# Reading a nanobody interface on an ArnR1-like winged helix domain

An arginine on one of the target's helices stands out at this site, with a proline, a glutamate and an isoleucine from the starting nanobody gathered against it. The target is an ArnR1-like winged helix-turn-helix domain-containing protein from Metallosphaera tengchongensis, possibly just one domain of it.

Target sequence: MGQQKRNDIEIKVKLLESCKEGIKRTRLMYLSNLSYRTFCKYVDFLIDSGFITYEEKEYRITKKGQQYLRSAKEYLELKEKLKKLREEVS

Starting nanobody: EVQLVESGGGLVQPGGSLRLSCAASGFTISDYPMAWFRQAPGKEREFVAESDTDSDIIYGASVVGRFTMSRDDSKNTVYLQMNSLRAEDTAVYYCAAISIPKGRRSTIYWGQGTLVTVSS

Structure prediction before any mutation:
Amino acid sequence: MGQQKRNDIEIKVKLLESCKEGIKRTRLMYLSNLSYRTFCKYVDFLIDSGFITYEEKEYRITKKGQQYLRSAKEYLELKEKLKKLREEVS
Amino acid sequence: EVQLVESGGGLVQPGGSLRLSCAASGFTISDYPMAWFRQAPGKEREFVAESDTDSDIIYGASVVGRFTMSRDDSKNTVYLQMNSLRAEDTAVYYCAAISIPKGRRSTIYWGQGTLVTVSS
């Protein structure tokens, strides 16, 4: 449950970071290291959520997407810190 | 109005080669990512290759190193060169054009397919 959600957020973070300066579809798919089906699923979600746009043959992160990216990175950092603390006190 | 017509399928022995063509009409392929998919009997449609307009090409893991996609914008045609064919490559091969409207998820336009049979 928690590991699956963490992996899902990590995929979204990777995709959003790749879209910061515009990126073509085949390059984004290559960098994602995802199967075609999974790539389309995540890109469709990011489009539907308003986190990226497709313009001039490139995907680009939106202002809303940048805000999500900041929050998602903070979440992942806090989860990693919590994991380390639990290991230290167990 | 929009049409994709595949050709070049047929019967080939393992280790052989075939070249598929996909002629597009009703739109200009240079404006769209173009792709090849395949569907073996009883299986889901599988990604084979995709080329966007600036020559970057990505391949499915099962065909990388054996298949080569290309496009000829002057003929509005895409190609799939299939080498070192195996029995598991037997499928109907589909050409696709990927439309990505602003602010919307993508839509795939499909051809009718061409049958490739690899049989020993």
């Amino acid at each position: 449950m928690g590991q699956q959600k963490r992996n899902d957020i990590e995929i979204k973070v990777k995709l959003l970071e790749s879209c910061k300066e515009g990126i073509k579809r085949t390059r984004l798919m290559y960098l994602s290291n995802l199967s075609y089906r999974t790539f389309c699923k995540y890109v469709d979600f990011l489009i539907d959520s308003g986190f990226i746009t497709y313009e001039e043959k490139e995907y680009r992160i939106t202002k809303k997407g940048q805000q999500y990216l900041r929050s998602a990175k903070e979440y992942l950092e806090l989860k990693e810190k919590l994991k380390k603390l639990r290991e230290e006190v167990s | 109005e929009v049409q994709l017509v595949e050709s070049g399928g047929g019967l080939v022995q393992p280790g052989g080669s075939l070249r598929l063509s996909c002629a597009a009409s009703g739109f200009t392929i240079s404006d769209y990512p173009m792709a090849w998919f395949r569907q073996a009997p009883g299986k889901e449609r599988e990604f084979v290759a995709e080329s966007d307009t600036d020559s970057d090409i990505i391949y499915g893991a099962s065909v990388v190193g054996r298949f080569t996609m290309s496009r000829d914008d002057s003929k509005n045609t895409v190609y799939l060169q299939m080498n070192s064919l195996r029995a598991e490559d037997t499928a109907v091969y589909y050409c696709a054009a990927i439309s990505i409207p602003k602010g919307r998820r993508s839509t795939i336009y499909w051809g009718q397919g061409t049958l490739v049979t690899v049989s020993s």

All structures and changes in binding here are computed, and none is measured. Numbering runs sequentially along each chain, with no antibody scheme. Substitutions are always in the binder, and each mutant is built on and compared with the best design so far.

## CDR3 and the target's strands

The first mutant changes lysine 102 to tyrosine, where the lysine packs on target Glu55 and forms a salt bridge with it. Predicted engagement is comparable to the starting design, which stays. The tyrosine lies against target Thr53 and Glu55, so packing may make up for the missing charge pair.

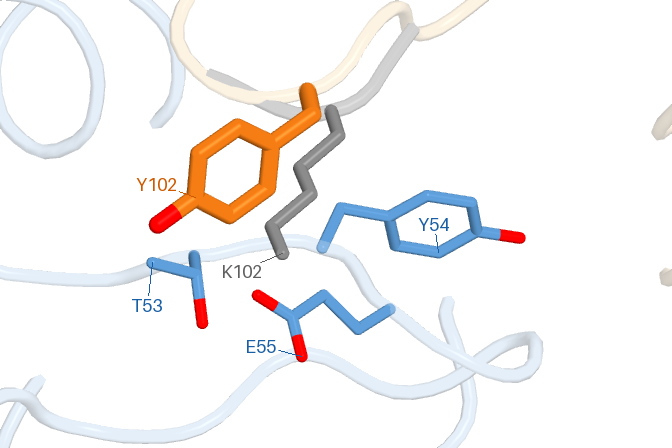
Lysine 102 to tyrosine beside target Thr53, Tyr54 and Glu55, with the old side chain gray, the new one orange and target residues blue. These views use one predicted model apiece and draw its polar contacts as dashes; the discussion ignores those that don't recur across predictions.

Next is glycine 103 to lysine, at a position that only grazes target Ile47. Predicted binding is higher, making this the best design so far. The lysine rests on target Thr53, binder Ile100 reaches target Tyr59, and binder Lys102 gains a backbone-to-backbone hydrogen bond with target Tyr54. Replacing a flexible glycine plausibly settles the loop along the strand.

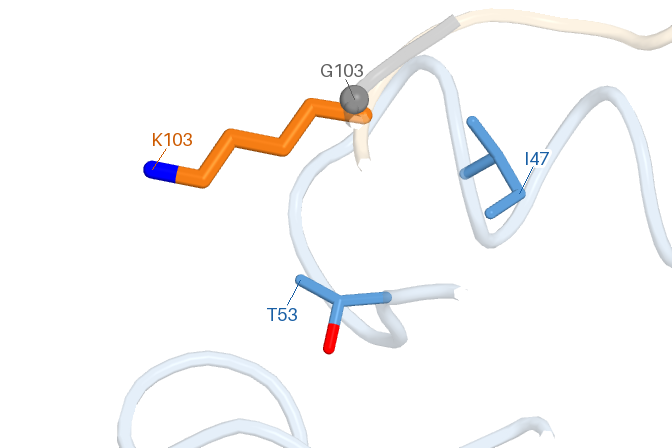
Glycine 103 to lysine, with target Ile47 and Thr53.

Lysine 102 to arginine follows, with the lysine now engaging both target Tyr54 and Glu55. Modelled binding remains comparable, and the substitution is not kept. Arginine reproduces the backbone bond, packing and salt bridge, as suits another long cation.

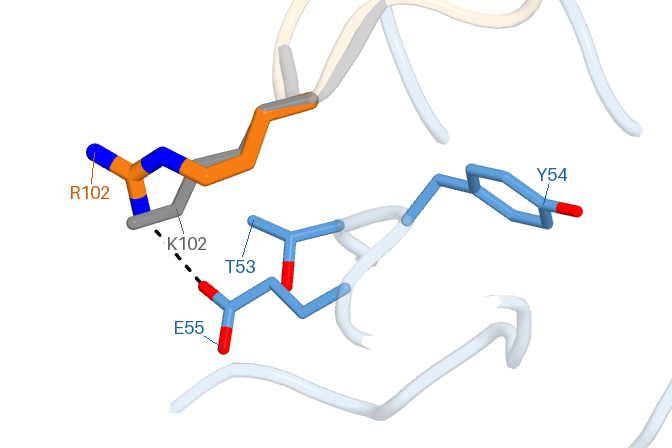
Lysine 102 to arginine, with target Thr53, Tyr54 and Glu55.

## CDR2 around target Thr26, and the neighbouring strands

In CDR2, aspartate 56 to serine replaces a residue whose backbone hydrogen-bonds to target Thr26. The binder is predicted to bind tighter, and the serine is carried forward. It also bonds to Thr26, while contacts shift nearby: binder Asp31 pairs with target Lys57 as Ser30 lets go, and binder Thr53 hydrogen-bonds to target Lys24 as Asp54 loses its salt bridge there. Removing a charge from a loop crowded with aspartates may let it sit more comfortably.

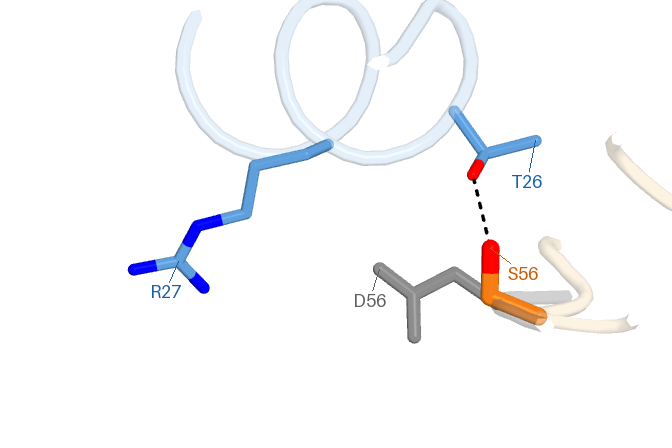
Aspartate 56 to serine, with target Thr26 and Arg27.

Lysine 102 to arginine returns on this background, the lysine still holding target Tyr54 and Glu55. The computed effect on engagement is negligible, so lysine stays. Arginine again makes the same contacts.

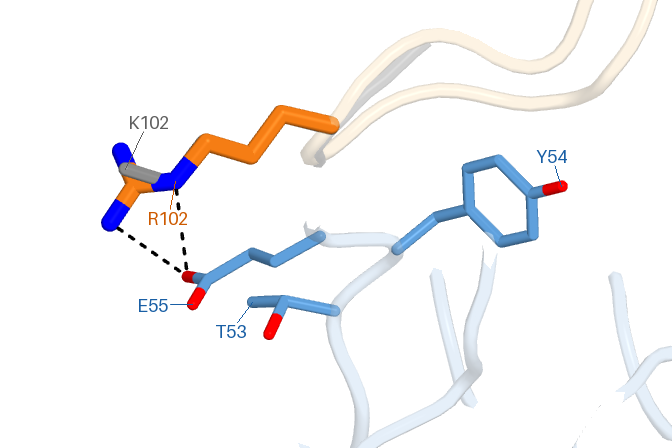
Lysine 102 to arginine in the Ser56 design, with target Thr53, Tyr54 and Glu55.

The binder's threonine 53 to glutamine alters a residue that hydrogen-bonds to target Lys24 and leans on Lys57. Predicted binding is steady, and threonine remains. Glutamine keeps the Lys57 contact and bonds to target Tyr54 instead, while binder Asp31, Asp52 and Asp54 each give up an interaction. It looks like an even trade.

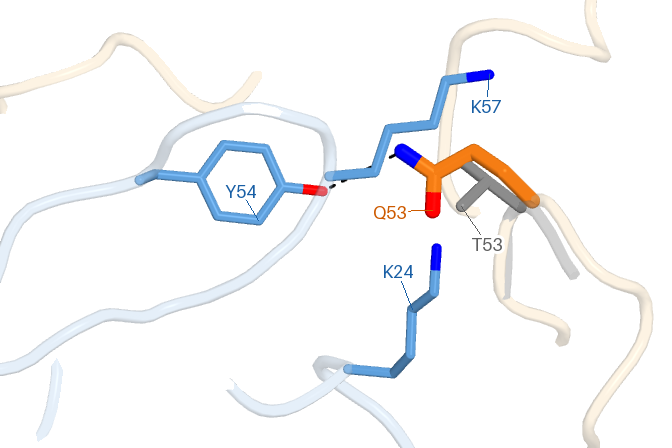
Threonine 53 to glutamine, with target Lys24, Tyr54 and Lys57.

Now proline 33 to tyrosine, aspartate 52 to leucine and threonine 53 to tyrosine come together. The proline packs on target Arg25, the aspartate hydrogen-bonds to the backbone of Arg25 and Thr26, and the threonine touches Lys24 and Lys57. Modelled binding deteriorates sharply, and the mutant is dropped. Tyr33 still meets the arginine, but Leu52 and Tyr53 find no stable partner. A leucine side chain cannot accept hydrogen bonds, making it a suspect, though the added aromatic bulk could also matter.

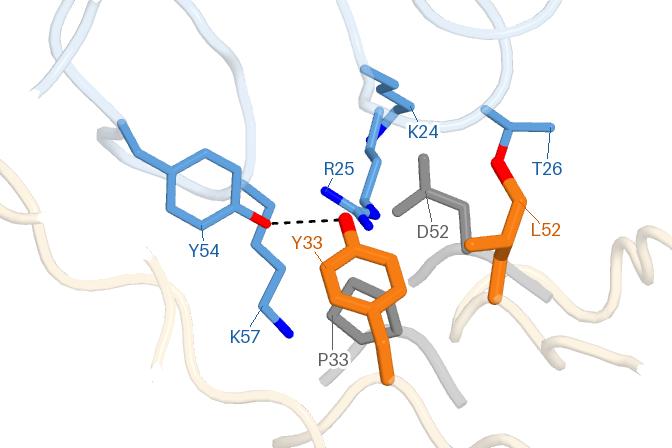
Aspartate 52 to leucine and proline 33 to tyrosine, with target Lys24, Arg25, Thr26, Tyr54 and Lys57.

## The helical face and the loops over it

Another mutant combines serine 30 to arginine, isoleucine 58 to tryptophan and arginine 105 to tyrosine. The serine brushes target Lys57, the isoleucine covers Thr26, Met29 and Tyr30, and the arginine forms salt bridges with Asp44 and Asp48. This binder is expected to bind far more loosely and is set aside. Arg30 stays peripheral, Trp58 loses target Thr26, and Tyr105 merely packs on target Asp48. Leaving the acidic patch unpaired is a plausible cost, but it is not isolated here.

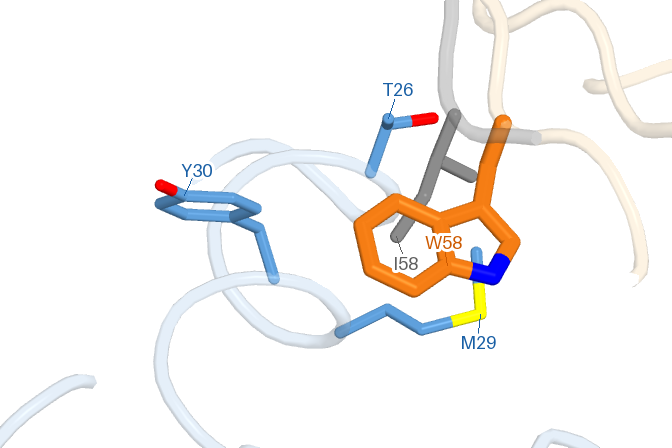
Isoleucine 58 to tryptophan, with target Thr26, Met29 and Tyr30.

Within CDR3, lysine 102 to arginine joins arginine 104 to lysine and isoleucine 108 to tyrosine. The lysine holds target Tyr54 and Glu55, while the other two only skim target Ile47 and Tyr36, respectively. Predicted engagement improves, and all three enter the best design so far. Positions 102 and 104 keep their contacts, but Tyr108 hydrogen-bonds to target Arg25 and Tyr36. Its longer reach and hydroxyl are the likeliest explanation, although it is never tested alone.

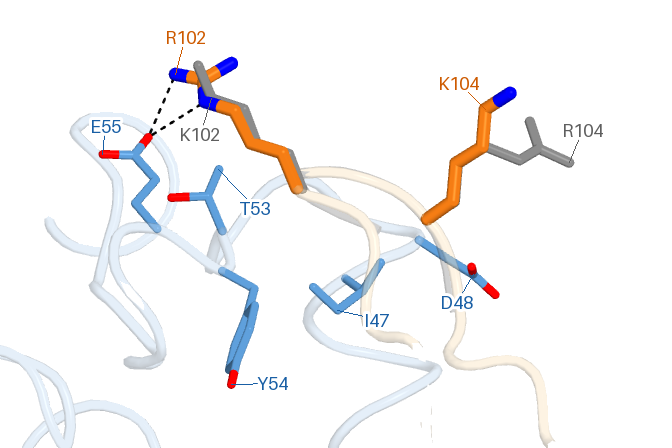
Lysine 102 to arginine and arginine 104 to lysine, with target Ile47, Asp48, Thr53, Tyr54 and Glu55.

Then come serine 30 to glutamine, aspartate 52 to serine and isoleucine 100 to leucine. The serine is marginal at target Lys57, the aspartate grips the Arg25 and Thr26 backbone, and the isoleucine sits on Tyr54 and Tyr59. Computed binding is lower, so none is kept. Gln30 has no lasting contact, Ser52 touches target Thr26 without the hydrogen bonds, and Leu100 trades target Tyr59 for Arg25. The missing hydrogen bonds may account for part of the drop.

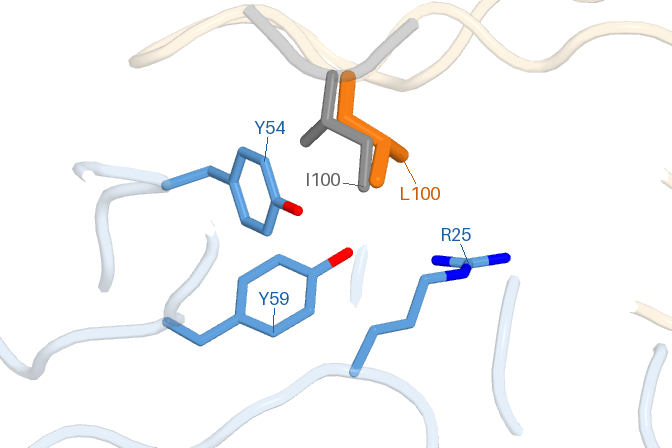
Isoleucine 100 to leucine, with target Arg25, Tyr54 and Tyr59.

## Around target Arg25

Proline 33 to valine, proline 101 to phenylalanine and serine 106 to glycine are tried together. Pro33 packs on target Arg25, Pro101 grazes Tyr54, and Ser106 lightly meets Arg25 and Tyr59. Predicted binding deteriorates greatly, and the mutant is discarded. The complex cannot be placed reliably, leaving no contacts to interpret. Removing prolines while adding a glycine may leave the loops too flexible.

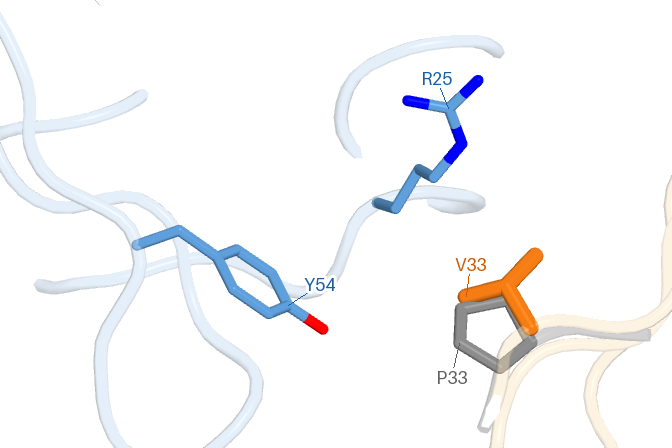
Proline 33 to valine, with target Arg25 and Tyr54.

The next mutant has isoleucine 98 to leucine, isoleucine 100 to valine and serine 106 to histidine. Ile100 rests on target Tyr54 and Tyr59, Ile98 skims Arg25 and Tyr36, and Ser106 skims Arg25 and Tyr59. The binder is predicted to bind much more loosely and is not retained. Leu98 packs on target Arg25, and His106 reaches target Ile47 and hydrogen-bonds to Tyr59, which Val100 no longer touches. Since contacts are gained as well as lost, they do not explain so large a drop.

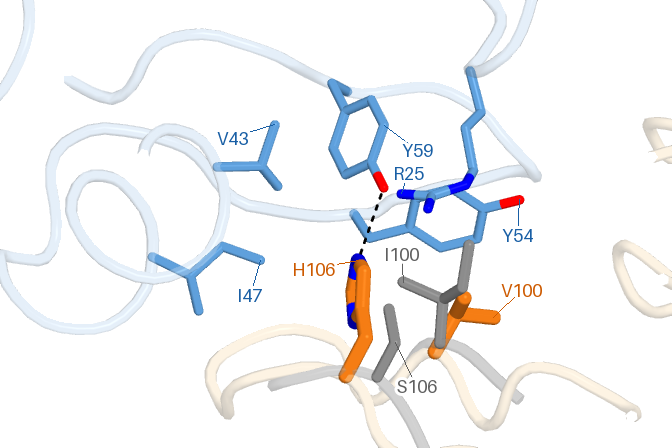
Serine 106 to histidine and isoleucine 100 to valine, with target Arg25, Val43, Ile47, Tyr54 and Tyr59.

Isoleucine 98 to threonine, on its own, changes that light contact with target Arg25 and Tyr36. Modelled engagement is greatly reduced, so isoleucine stays. Threonine touches them just as lightly, but binder residues 31 to 33 move onto target Tyr54 as Ile100 leaves it, and binder Ile58 loses target Tyr30. I would infer that the isoleucine's hydrophobic shape supports the surrounding loops.

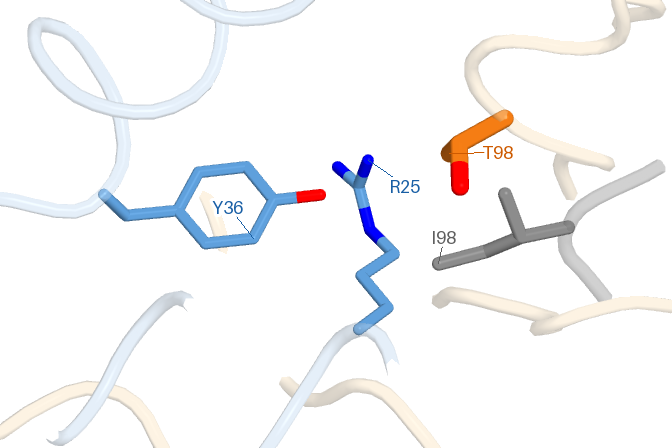
Isoleucine 98 to threonine, with target Arg25 and Tyr36.

## CDR2 and target Met29 and Tyr30

Isoleucine 58 to methionine varies the residue covering target Thr26, Met29 and Tyr30. Predicted binding holds steady, and isoleucine remains. Methionine loses Thr26 but keeps the other two, suggesting that a flexible hydrophobic chain also suits this patch.

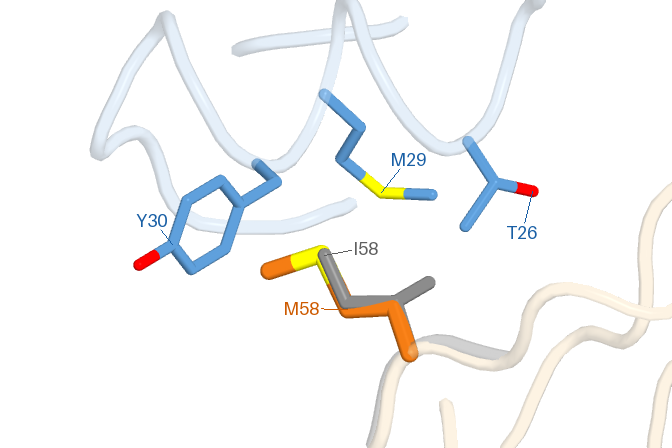
Isoleucine 58 to methionine, with target Thr26, Met29 and Tyr30.

Serine 56 to leucine replaces a hydrogen-bond partner of target Thr26. Computed binding remains comparable, and serine stays. Leucine packs on target Thr26, Arg27 and Tyr30, while binder Asp52 loses a hydrogen bond to Thr26 and Arg105 its salt bridge to target Asp44. Since either neutral residue works, the earlier gain may owe more to removing aspartate than to adding serine.

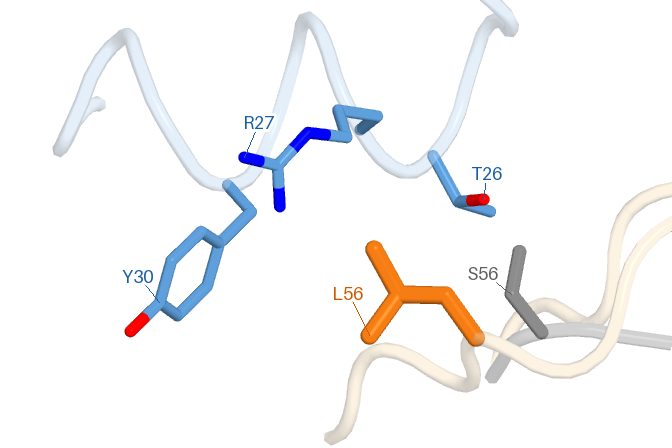
Serine 56 to leucine, with target Thr26, Arg27 and Tyr30.

## Across CDR2 and CDR3

Aspartate 52 to leucine now accompanies threonine 53 to lysine and isoleucine 100 to leucine. The original residues contact target Arg25 and Thr26, Lys57, and Tyr54 and Tyr59, respectively. The binder is expected to bind far more loosely, and the mutant is dropped. No dependable arrangement emerges. Losing a carboxylate and adding a cation beside the target's lysines could both contribute.

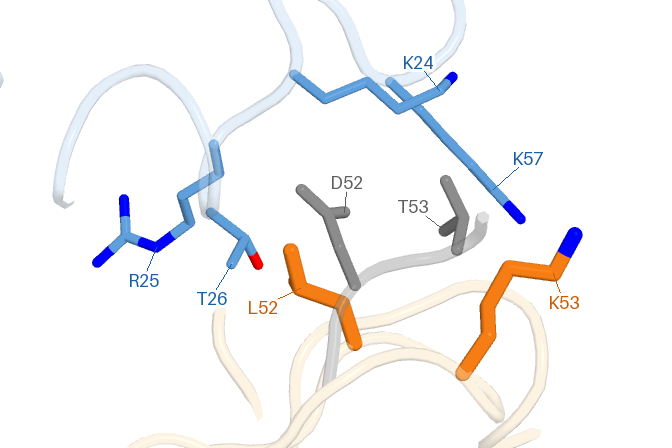
Aspartate 52 to leucine and threonine 53 to lysine, with target Lys24, Arg25, Thr26 and Lys57.

Aspartate 52 to threonine, isoleucine 98 to leucine and arginine 105 to leucine alter the backbone bonds at target Arg25 and Thr26, the light touch on Arg25 and Tyr36, and the pairing with Asp44 and Asp48. Predicted engagement falls steeply, and none is kept. The modelled placement is again uncertain, perhaps because charged anchors disappear from both loops.

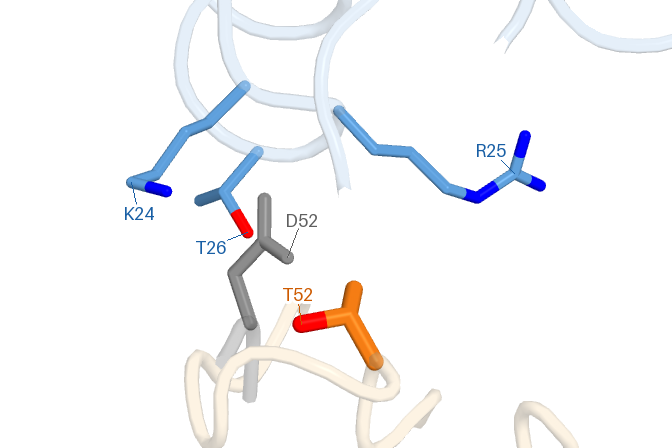
Aspartate 52 to threonine, with target Lys24, Arg25 and Thr26.

Next are lysine 103 to leucine, lysine 104 to arginine and serine 106 to lysine. Lys103 packs on target Thr53, while Lys104 only brushes Ile47, and Ser106 brushes Arg25 and Tyr59. Computed binding is far lower, so the mutant is set aside. None of the new residues holds a contact, and CDR1 displaces binder Ile100 from target Tyr54. CDR3 seems to shift, though no single substitution can be blamed.

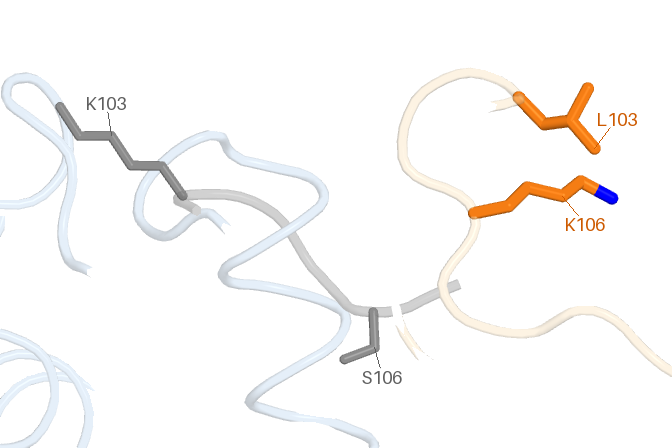
Lysine 103 to leucine and serine 106 to lysine, with the old binder laid onto the new pose and no target residue near enough to draw.

Isoleucine 58 to leucine comes with arginine 105 to tryptophan and tyrosine 108 to glutamate. These positions cover target Thr26, Met29 and Tyr30, pair with Asp44 and Asp48, and hydrogen-bond to Arg25 and Tyr36, respectively. Predicted binding deteriorates markedly, and nothing is carried forward. Leu58 keeps target Met29 and Tyr30, but Trp105 disengages, Glu108 only grazes target Tyr36, and binder Arg102 leaves the strand. CDR3 appears to lose its polar footing.

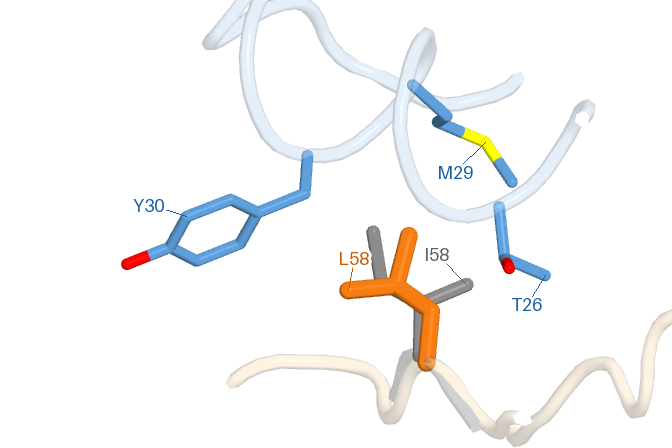
Isoleucine 58 to leucine, with target Thr26, Met29 and Tyr30.

## What this target wants

The best design overall carries Ser56, Arg102, Lys103, Lys104 and Tyr108. It is predicted to bind far better than the start, with a confidently modelled interface.

Final nanobody: EVQLVESGGGLVQPGGSLRLSCAASGFTISDYPMAWFRQAPGKEREFVAESDTDSSIIYGASVVGRFTMSRDDSKNTVYLQMNSLRAEDTAVYYCAAISIPRKKRSTYYWGQGTLVTVSS

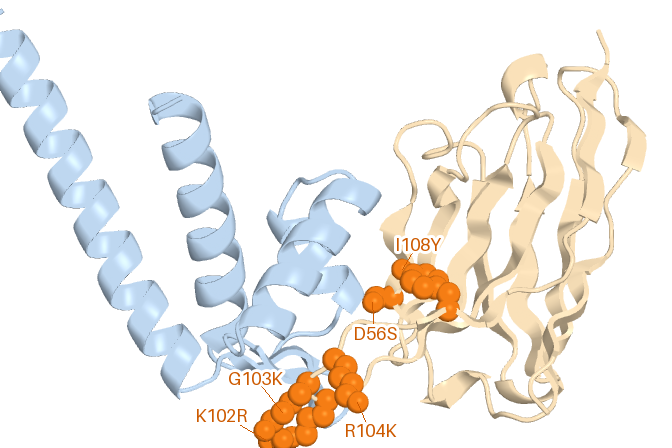
The final complex, with the target pale blue, the binder pale orange and side chains that differ from the start as orange spheres.

The predictions favor surrounding target Arg25 with binder Pro33, a salt bridge from Glu50 and a hydrogen bond from Tyr108, with Asp52 holding the target backbone there and at Thr26. They also favor binder Arg105 against target Asp44 and Asp48. Asp52 and Arg105 are only ever changed alongside other residues, but every such mutant fares worse.

Along the target's strands, the models prefer binder Ile100 on Tyr54 and Tyr59, and lysine over glycine at 103. Binder position 102 accepts lysine, arginine or tyrosine, 56 a neutral serine or leucine, and 58 isoleucine or methionine. In the framework, left unchanged throughout, Phe37 and Phe47 cover target Tyr36, and Glu44 pairs with target Arg37.

The predictions argue against aspartate at binder position 56, stripping the charged anchors, and replacing the prolines together. They also warn against threonine at 98, where a residue with little direct contact still appears to shape the interface.